Swapping side chains in a minibinder against a DUF2917 domain

The target is a DUF2917 domain-containing protein from Betaproteobacteria.

Target sequence: MEDRNMVPILQAVNAVPLHISLRRRETLLVRGSGRVCCEAGEVWLTESGSSGDNILVAGDGWSLRPGIEVVLSTLAGARLSICSRPEAAV

Starting binder sequence: SLEELLRMIRSLLDAMDRLYEEAERKVRRKASPRSRRRLRVMRRFIEDARDVLEEIENSEDSEEILIRRARTLLNYAKAMYRFFKRFKRSQ

Structure prediction before any mutation:
Amino acid sequence: MEDRNMVPILQAVNAVPLHISLRRRETLLVRGSGRVCCEAGEVWLTESGSSGDNILVAGDGWSLRPGIEVVLSTLAGARLSICSRPEAAV
Amino acid sequence: SLEELLRMIRSLLDAMDRLYEEAERKVRRKASPRSRRRLRVMRRFIEDARDVLEEIENSEDSEEILIRRARTLLNYAKAMYRFFKRFKRSQ
Repeated sequence: MEDRNMVPILQAVNAVPLHISLRRRETLLVRGSGRVCCEAGEVWLTESGSSGDNILVAGDGWSLRPGIEVVLSTLAGARLSICSRPEAAV
Repeated sequence: SLEELLRMIRSLLDAMDRLYEEAERKVRRKASPRSRRRLRVMRRFIEDARDVLEEIENSEDSEEILIRRARTLLNYAKAMYRFFKRFKRSQ
């Protein structure tokens, strides 16, 4: 039940990078401002309300924007780091 | 339909196999660790996606569930196919 893990992870770890391991075929929803970086494996990234998507592999990153929910999926597994930007800057 | 989705996925994975072969030949000439890592990711994706395809084909889940899984896999494979094409062009 991947949807039960919808957590605003970036709010809990403001400036300190959060390292997350996604197991095979897992999905993670992320909200907030900041940046997602792929450290290993591959991740399929989709943004809510957008037809665009991306593949991130080791070394690739994506800027998280406020108000846009991002779905991260992996087929073979991946390791990510998520670094938030303070919401107070808004 | 489920059958159409599965055929589309298989066709796309076959096309990705061909793109992988072409990209591998280019990387072999000027192999960088980053390029080899990307090739390995691509190869593993094709293998894992074929496993998921087979699981769907052999699953006893409801047709609604299987169509959802197949549509998700198809969209994922399309994204990876575009990634493959960009990677090949950059080599």

Every structure and effect described here is predicted, and none is measured.

Mutant 1. If the starting binder receives E55D and F83V, it is predicted to bind far less strongly. No reliable pose emerges. Both side chains shorten, so the binder may lose Glu55's salt bridge to target Arg25 and Phe83's packing against target Ile55 and Val57.

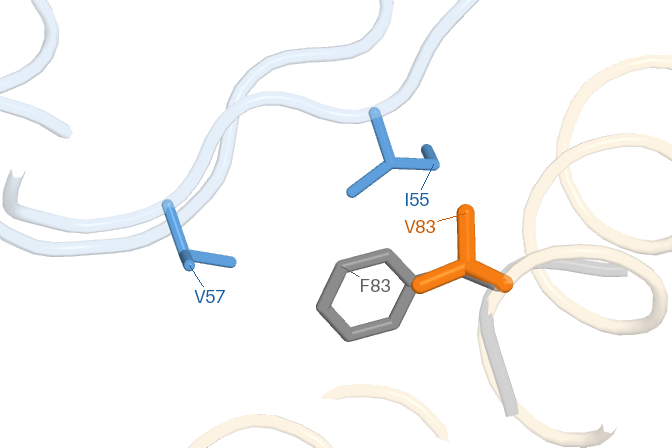
F83V, overlaid on the earlier pose, near target Ile55 and Val57, with the old side chain gray, the new one orange and target residues blue. The close-ups each come from a single predicted structure, whose polar contacts are dashed; only those that persist from model to model count as bonds in the text.

Mutant 2. For R37Y with A49W, the computed result is a large loss. Binder Arg37 has no lasting contact, and Ala49 only grazes target Leu75. Two bulky rings might crowd the second helix, but the contacts leave the loss unexplained.

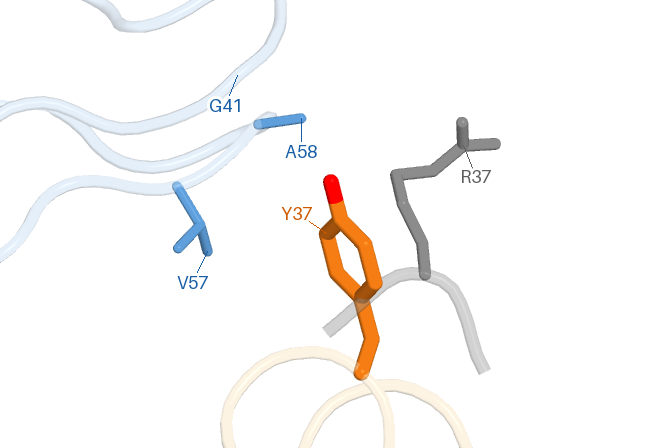
R37Y near target Gly41, Val57 and Ala58.

Mutant 3. Modelled binding after R34K, E55S, A79M and F83D is much weaker. In the binder, Ser55 lacks the charge to pair with target Arg25, Met79 adds bulk where alanine fits against target Trp44 and Ile55, and Asp83 puts an acid on a nonpolar patch. Any of these could explain why no dependable pose forms.

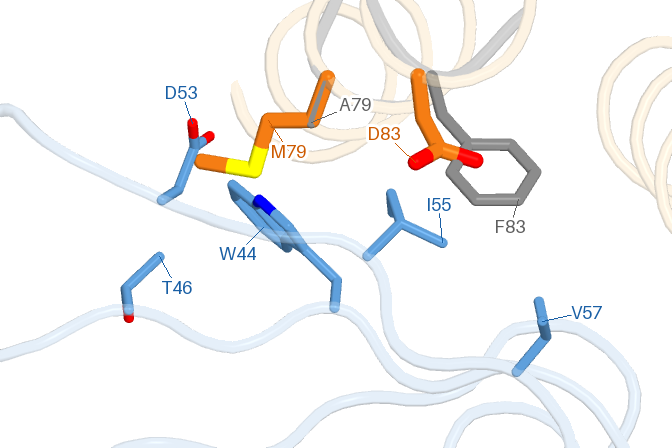
F83D and A79M, overlaid on the earlier pose, near target Trp44, Ile55 and Val57.

Mutant 4. With E55P and F83Y, the binder is expected to hold the target far less strongly. Proline removes the salt bridge to target Arg25 and tends to disrupt helices, while tyrosine adds a hydroxyl to the ring lying on target Ile55 and Val57. Their effects cannot be separated.

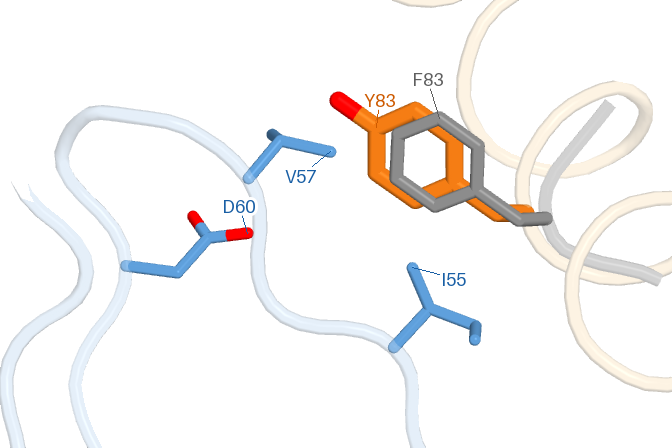
F83Y near target Ile55, Val57 and Asp60.

Mutant 5. Y76W with R86Y gives a large predicted loss. Binder Arg86 is peripheral, but Tyr76, in the third helix, nestles among target Glu42, Trp44, Ile55 and residues 73 to 75. It hydrogen-bonds to target Glu42 and the backbone of Ser73 and Leu75. Tryptophan, larger and without a hydroxyl, probably cannot reproduce this fit.

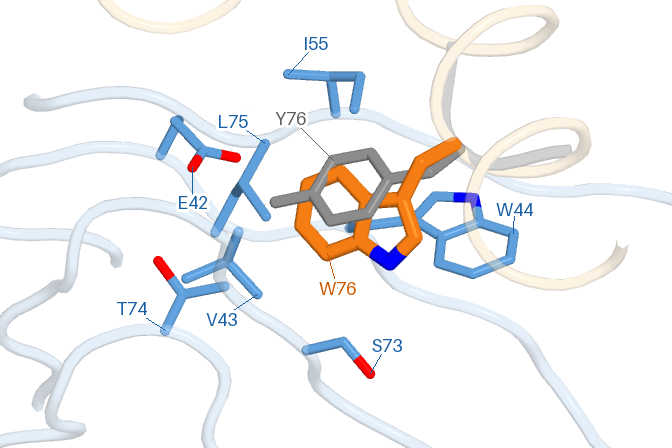
Y76W, overlaid on the earlier pose, among target Glu42, Trp44, Ile55 and Leu75.

Mutant 6. Computed binding after D51E, T72Y, F83K and F87R is stronger. Binder Glu51 reaches target Arg24 in a salt bridge that the shorter aspartate does not sustain. Binder Tyr72 lies against target Trp44, which threonine only brushes, and hydrogen-bonds to target Ser73.

Binder Lys83 gives up phenylalanine's contact with target Val57 but still packs against target Ile55, while hydrogen-bonding to that residue's backbone and pairing with target Asp60. Lysine's nonpolar stem and charged tip seem suited to this mixed surface. Binder Arg87 makes no lasting contact. No single swap can be credited, and all four carry forward in the best design so far.

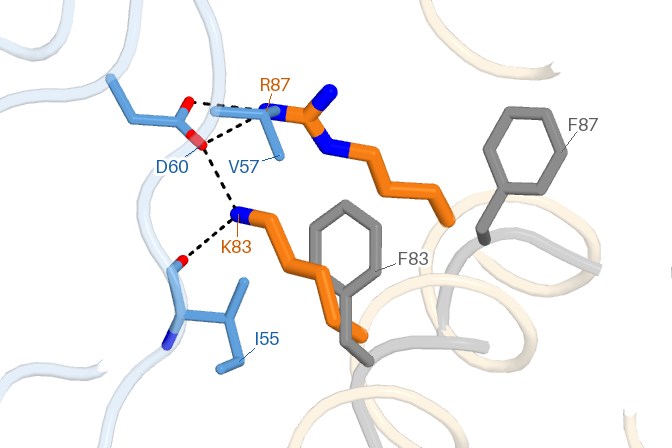
F83K and F87R near target Ile55, Val57 and Asp60.

Mutant 7. Adding V41L and R44E is predicted to make the binder hold less strongly. Binder Leu41 keeps valine's contacts with target Gly41 and Glu42 and adds Val57, while binder position 44 only skims target Ala76 before and after. The contacts do not explain the decline, though the charge reversal may be unwelcome near target Glu42.

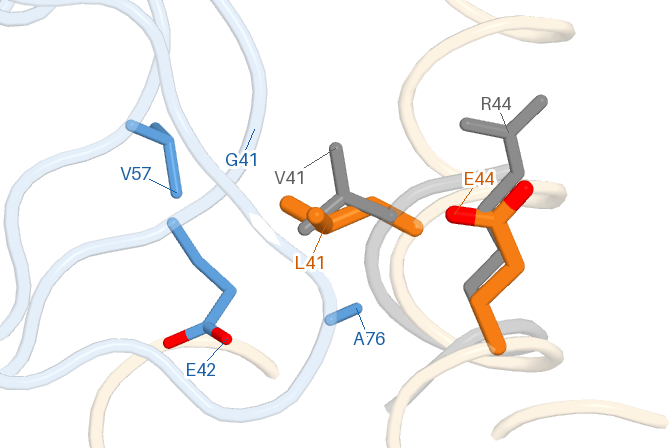
V41L and R44E near target Gly41, Glu42, Val57 and Ala76.

Mutant 8. For A23F, Y72H, M80A and K83Y, the modelled result is a large loss against the best design so far. Binder position 23 has no stable target contact. The other swaps shrink the ring on target Trp44, trim away methionine's packing on target Glu42 and Ile55, and remove the charge paired with target Asp60.

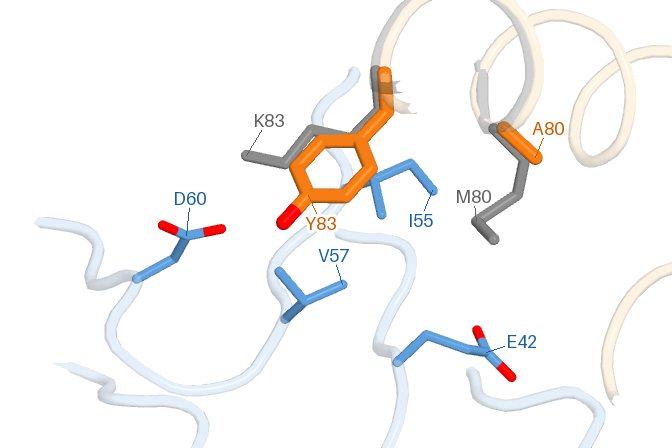
K83Y and M80A, overlaid on the earlier pose, near target Glu42, Ile55 and Asp60.

Mutant 9. Predicted binding after Y72M, Y76F, A79D and M80Y is much weaker. Binder Phe76 keeps the ring but lacks the hydroxyl for bonding to target Glu42, and binder Asp79 brings an acid against target Ile55, near Asp53. With two more interface positions altered, the hydroxyl's own worth stays unknown.

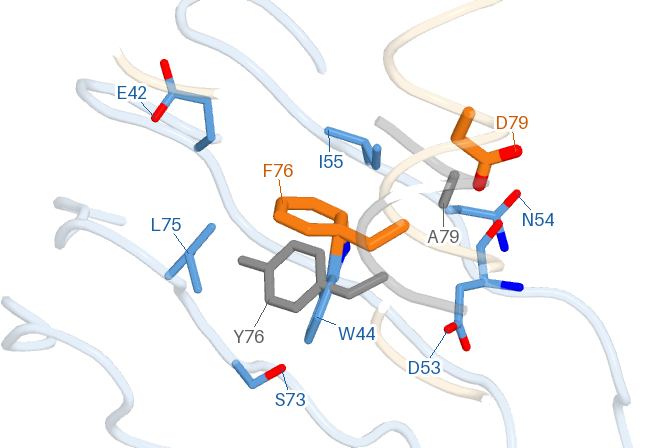
Y76F and A79D near target Glu42, Trp44, Asp53 and Ile55.

Mutant 10. Given D48H, Y72W, A79S and K83I, the binder is expected to bind far less strongly. Binder positions 48 and 83 lose the charges that pair with target Arg24 and Asp60. The ring on target Trp44 grows, and a hydroxyl appears beside target Ile55. With no trustworthy pose, the cause is uncertain.

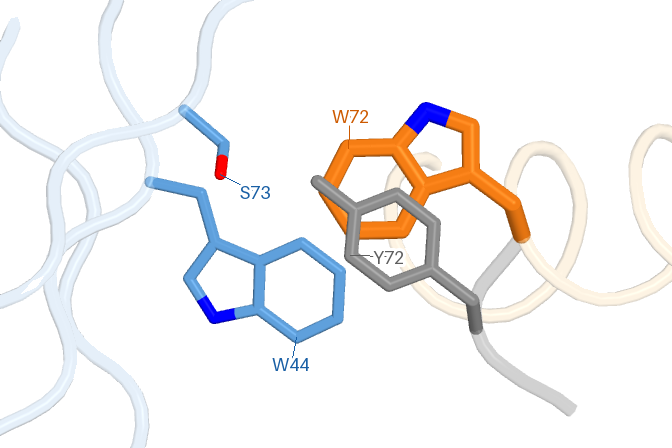
Y72W near target Trp44 and Ser73.

Mutant 11. V41S, Y72S, Y76N and R87N together yield a large computed loss. Small polar groups replace both binder tyrosines on target Trp44 and the valine on target Gly41 and Glu42, probably leaving too little nonpolar surface to bury.

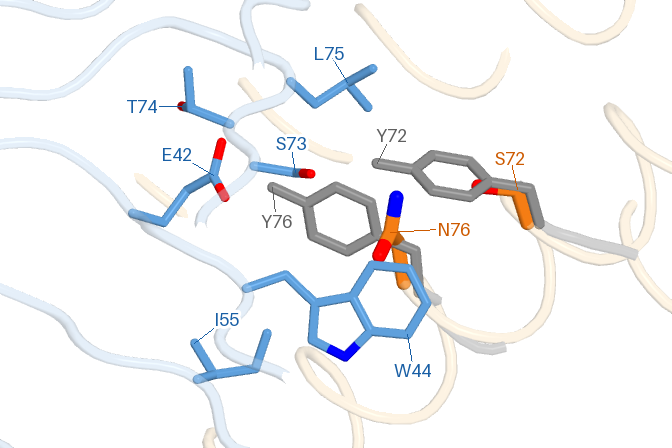
Y76N and Y72S, overlaid on the earlier pose, near target Glu42, Trp44 and Ser73.

Mutant 12. Modelled binding after F45W, R68Q, Y76I and M80L is much weaker. Binder Ile76 is nonpolar but lacks tyrosine's reach and side-chain hydrogen bonding. The larger ring at binder position 45, on target Leu75, and the branched leucine at 80, on target Glu42 and Ile55, may also fit poorly.

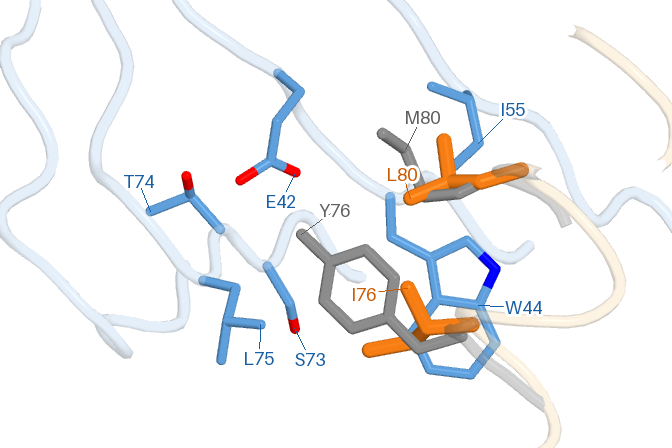
Y76I and M80L, overlaid on the earlier pose, near target Glu42, Ile55 and Leu75.

Mutant 13. If E51T, V52I, Y76K and R87Y are introduced, the binder is predicted to bind far less strongly. Binder Thr51 cannot keep the salt bridge to target Arg24. Binder Lys76 could in principle pair with target Glu42, but offers no flat ring to target Trp44, Ile55 and Leu75.

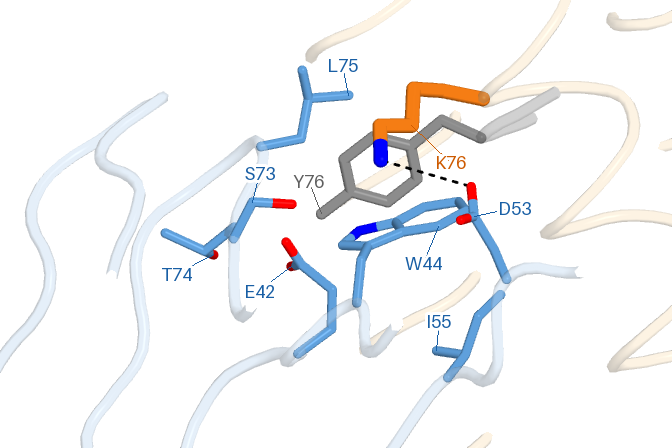
Y76K among target Glu42, Trp44, Ile55 and Leu75.

Mutant 14. For F45L, N75V, Y76V and R87Y, the computed result is a large loss. Valine at binder position 76 probably leaves tyrosine's site partly empty. Binder positions 45 and 75, which rest on target Leu75 and Trp44 respectively, also change shape and may contribute.

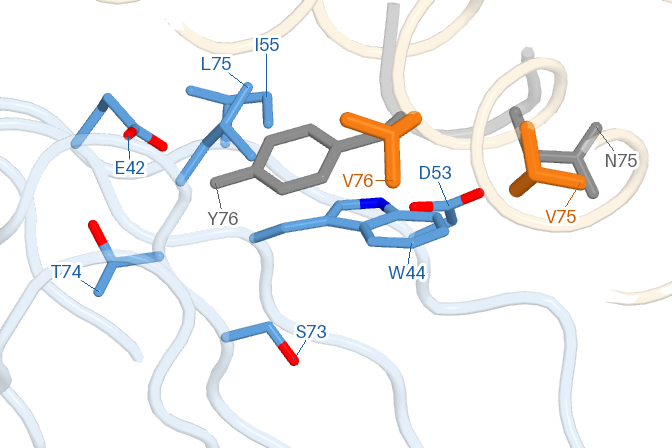
Y76V and N75V, overlaid on the earlier pose, near target Glu42, Trp44 and Ile55.

Mutant 15. Expected binding after Y72V and R87F is much weaker. A pose survives, in which binder Val72 still touches target Trp44 but loses the hydrogen bond to target Ser73, and binder Arg38 pairs with target Asp60. Binder position 87 has no lasting contact either way, which suggests that tyrosine's ring or hydroxyl matters, though the lost positive charge could too.

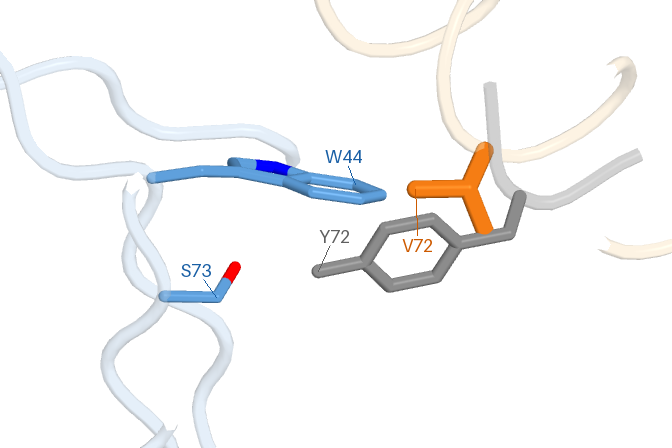
Y72V near target Trp44 and Ser73.

Mutant 16. With Y76K and K83I, the binder is modelled to bind far less strongly. It loses both the ring seated beside target Trp44 and the charge that meets target Asp60. A new lysine at binder position 76 apparently cannot make up for them.

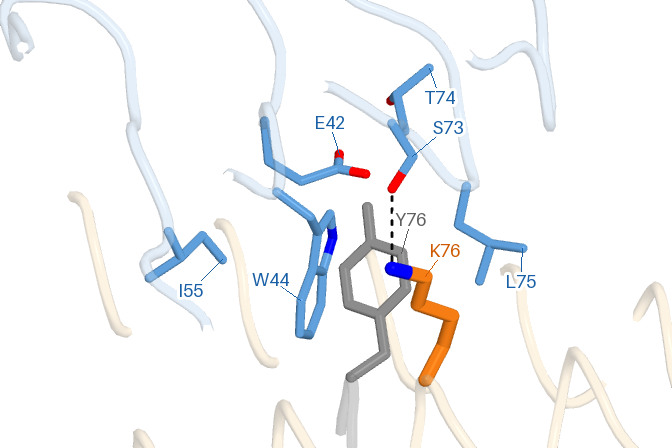
Y76K among target Glu42, Trp44, Ser73 and Leu75.

Mutant 17. For R69K with R87K, the prediction is near parity with the best design so far. Binder Arg69 sits near the like charge of target Arg25, and lysine avoids that encounter without evident benefit. Both swaps preserve charge and make no lasting contact. Neither is kept.

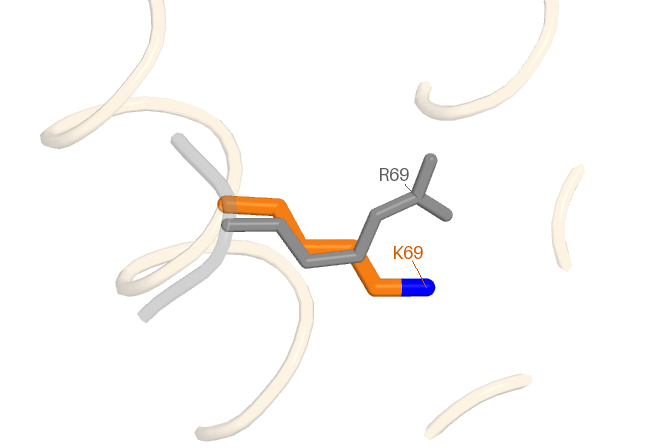
R69K, with no target residue near enough to draw.

Mutant 18. Predicted binding after R38L and D48A is stronger. Binder Arg38 has no stable partner in the best design so far, whereas leucine packs against target Val57. Binder Ala48 gives up a salt bridge to target Arg24 but stays on target Leu75 and Ala76, and binder Phe45 gains contact with target Glu42. Nonpolar side chains plausibly suit these nonpolar patches better, though neither swap is tested alone. Both are kept.

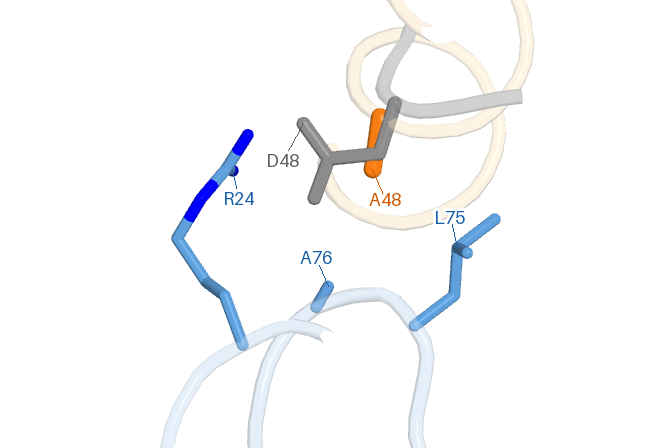
D48A near target Arg24, Leu75 and Ala76.

Mutant 18 is the best design overall, with a confidently modelled interface and stronger predicted binding than the start. It carries R38L, D48A, D51E, T72Y, F83K and F87R.

Final binder sequence: SLEELLRMIRSLLDAMDRLYEEAERKVRRKASPRSRRLLRVMRRFIEAAREVLEEIENSEDSEEILIRRARYLLNYAKAMYRKFKRRKRSQ

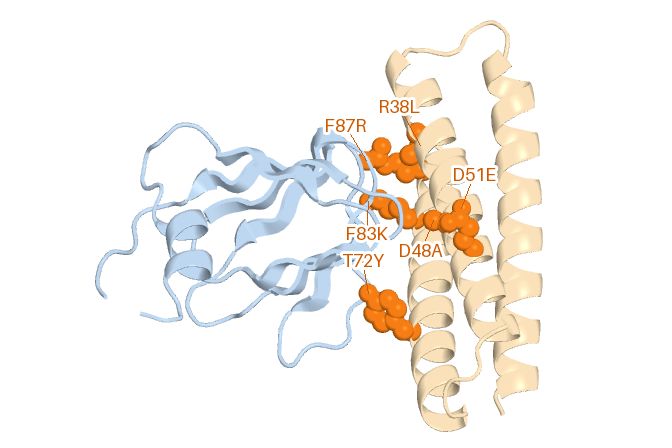
The final complex, with the target pale blue, the binder pale orange and side chains that differ from the start as orange spheres.

The predictions favor a binder centered on Tyr76, which combines ring packing with hydrogen bonds to target Glu42 and nearby backbone. Around it they favor Tyr72 on target Trp44, a small Ala79 and a flexible Met80 on target Ile55, and nonpolar Leu38, Val41, Phe45 and Ala48 along the second helix. At the rim they favor complementary charges: binder Glu51 and Glu55 for target Arg24 and Arg25, Arg82 for target Asp53, and Lys83 for target Asp60, which Arg87 also reaches in the final model.

They disfavor replacing either tyrosine, putting bulk or polarity at binder position 79, or giving up Glu55 or Lys83. Because every mutant combines swaps, these preferences are inferences rather than the effects of single residues.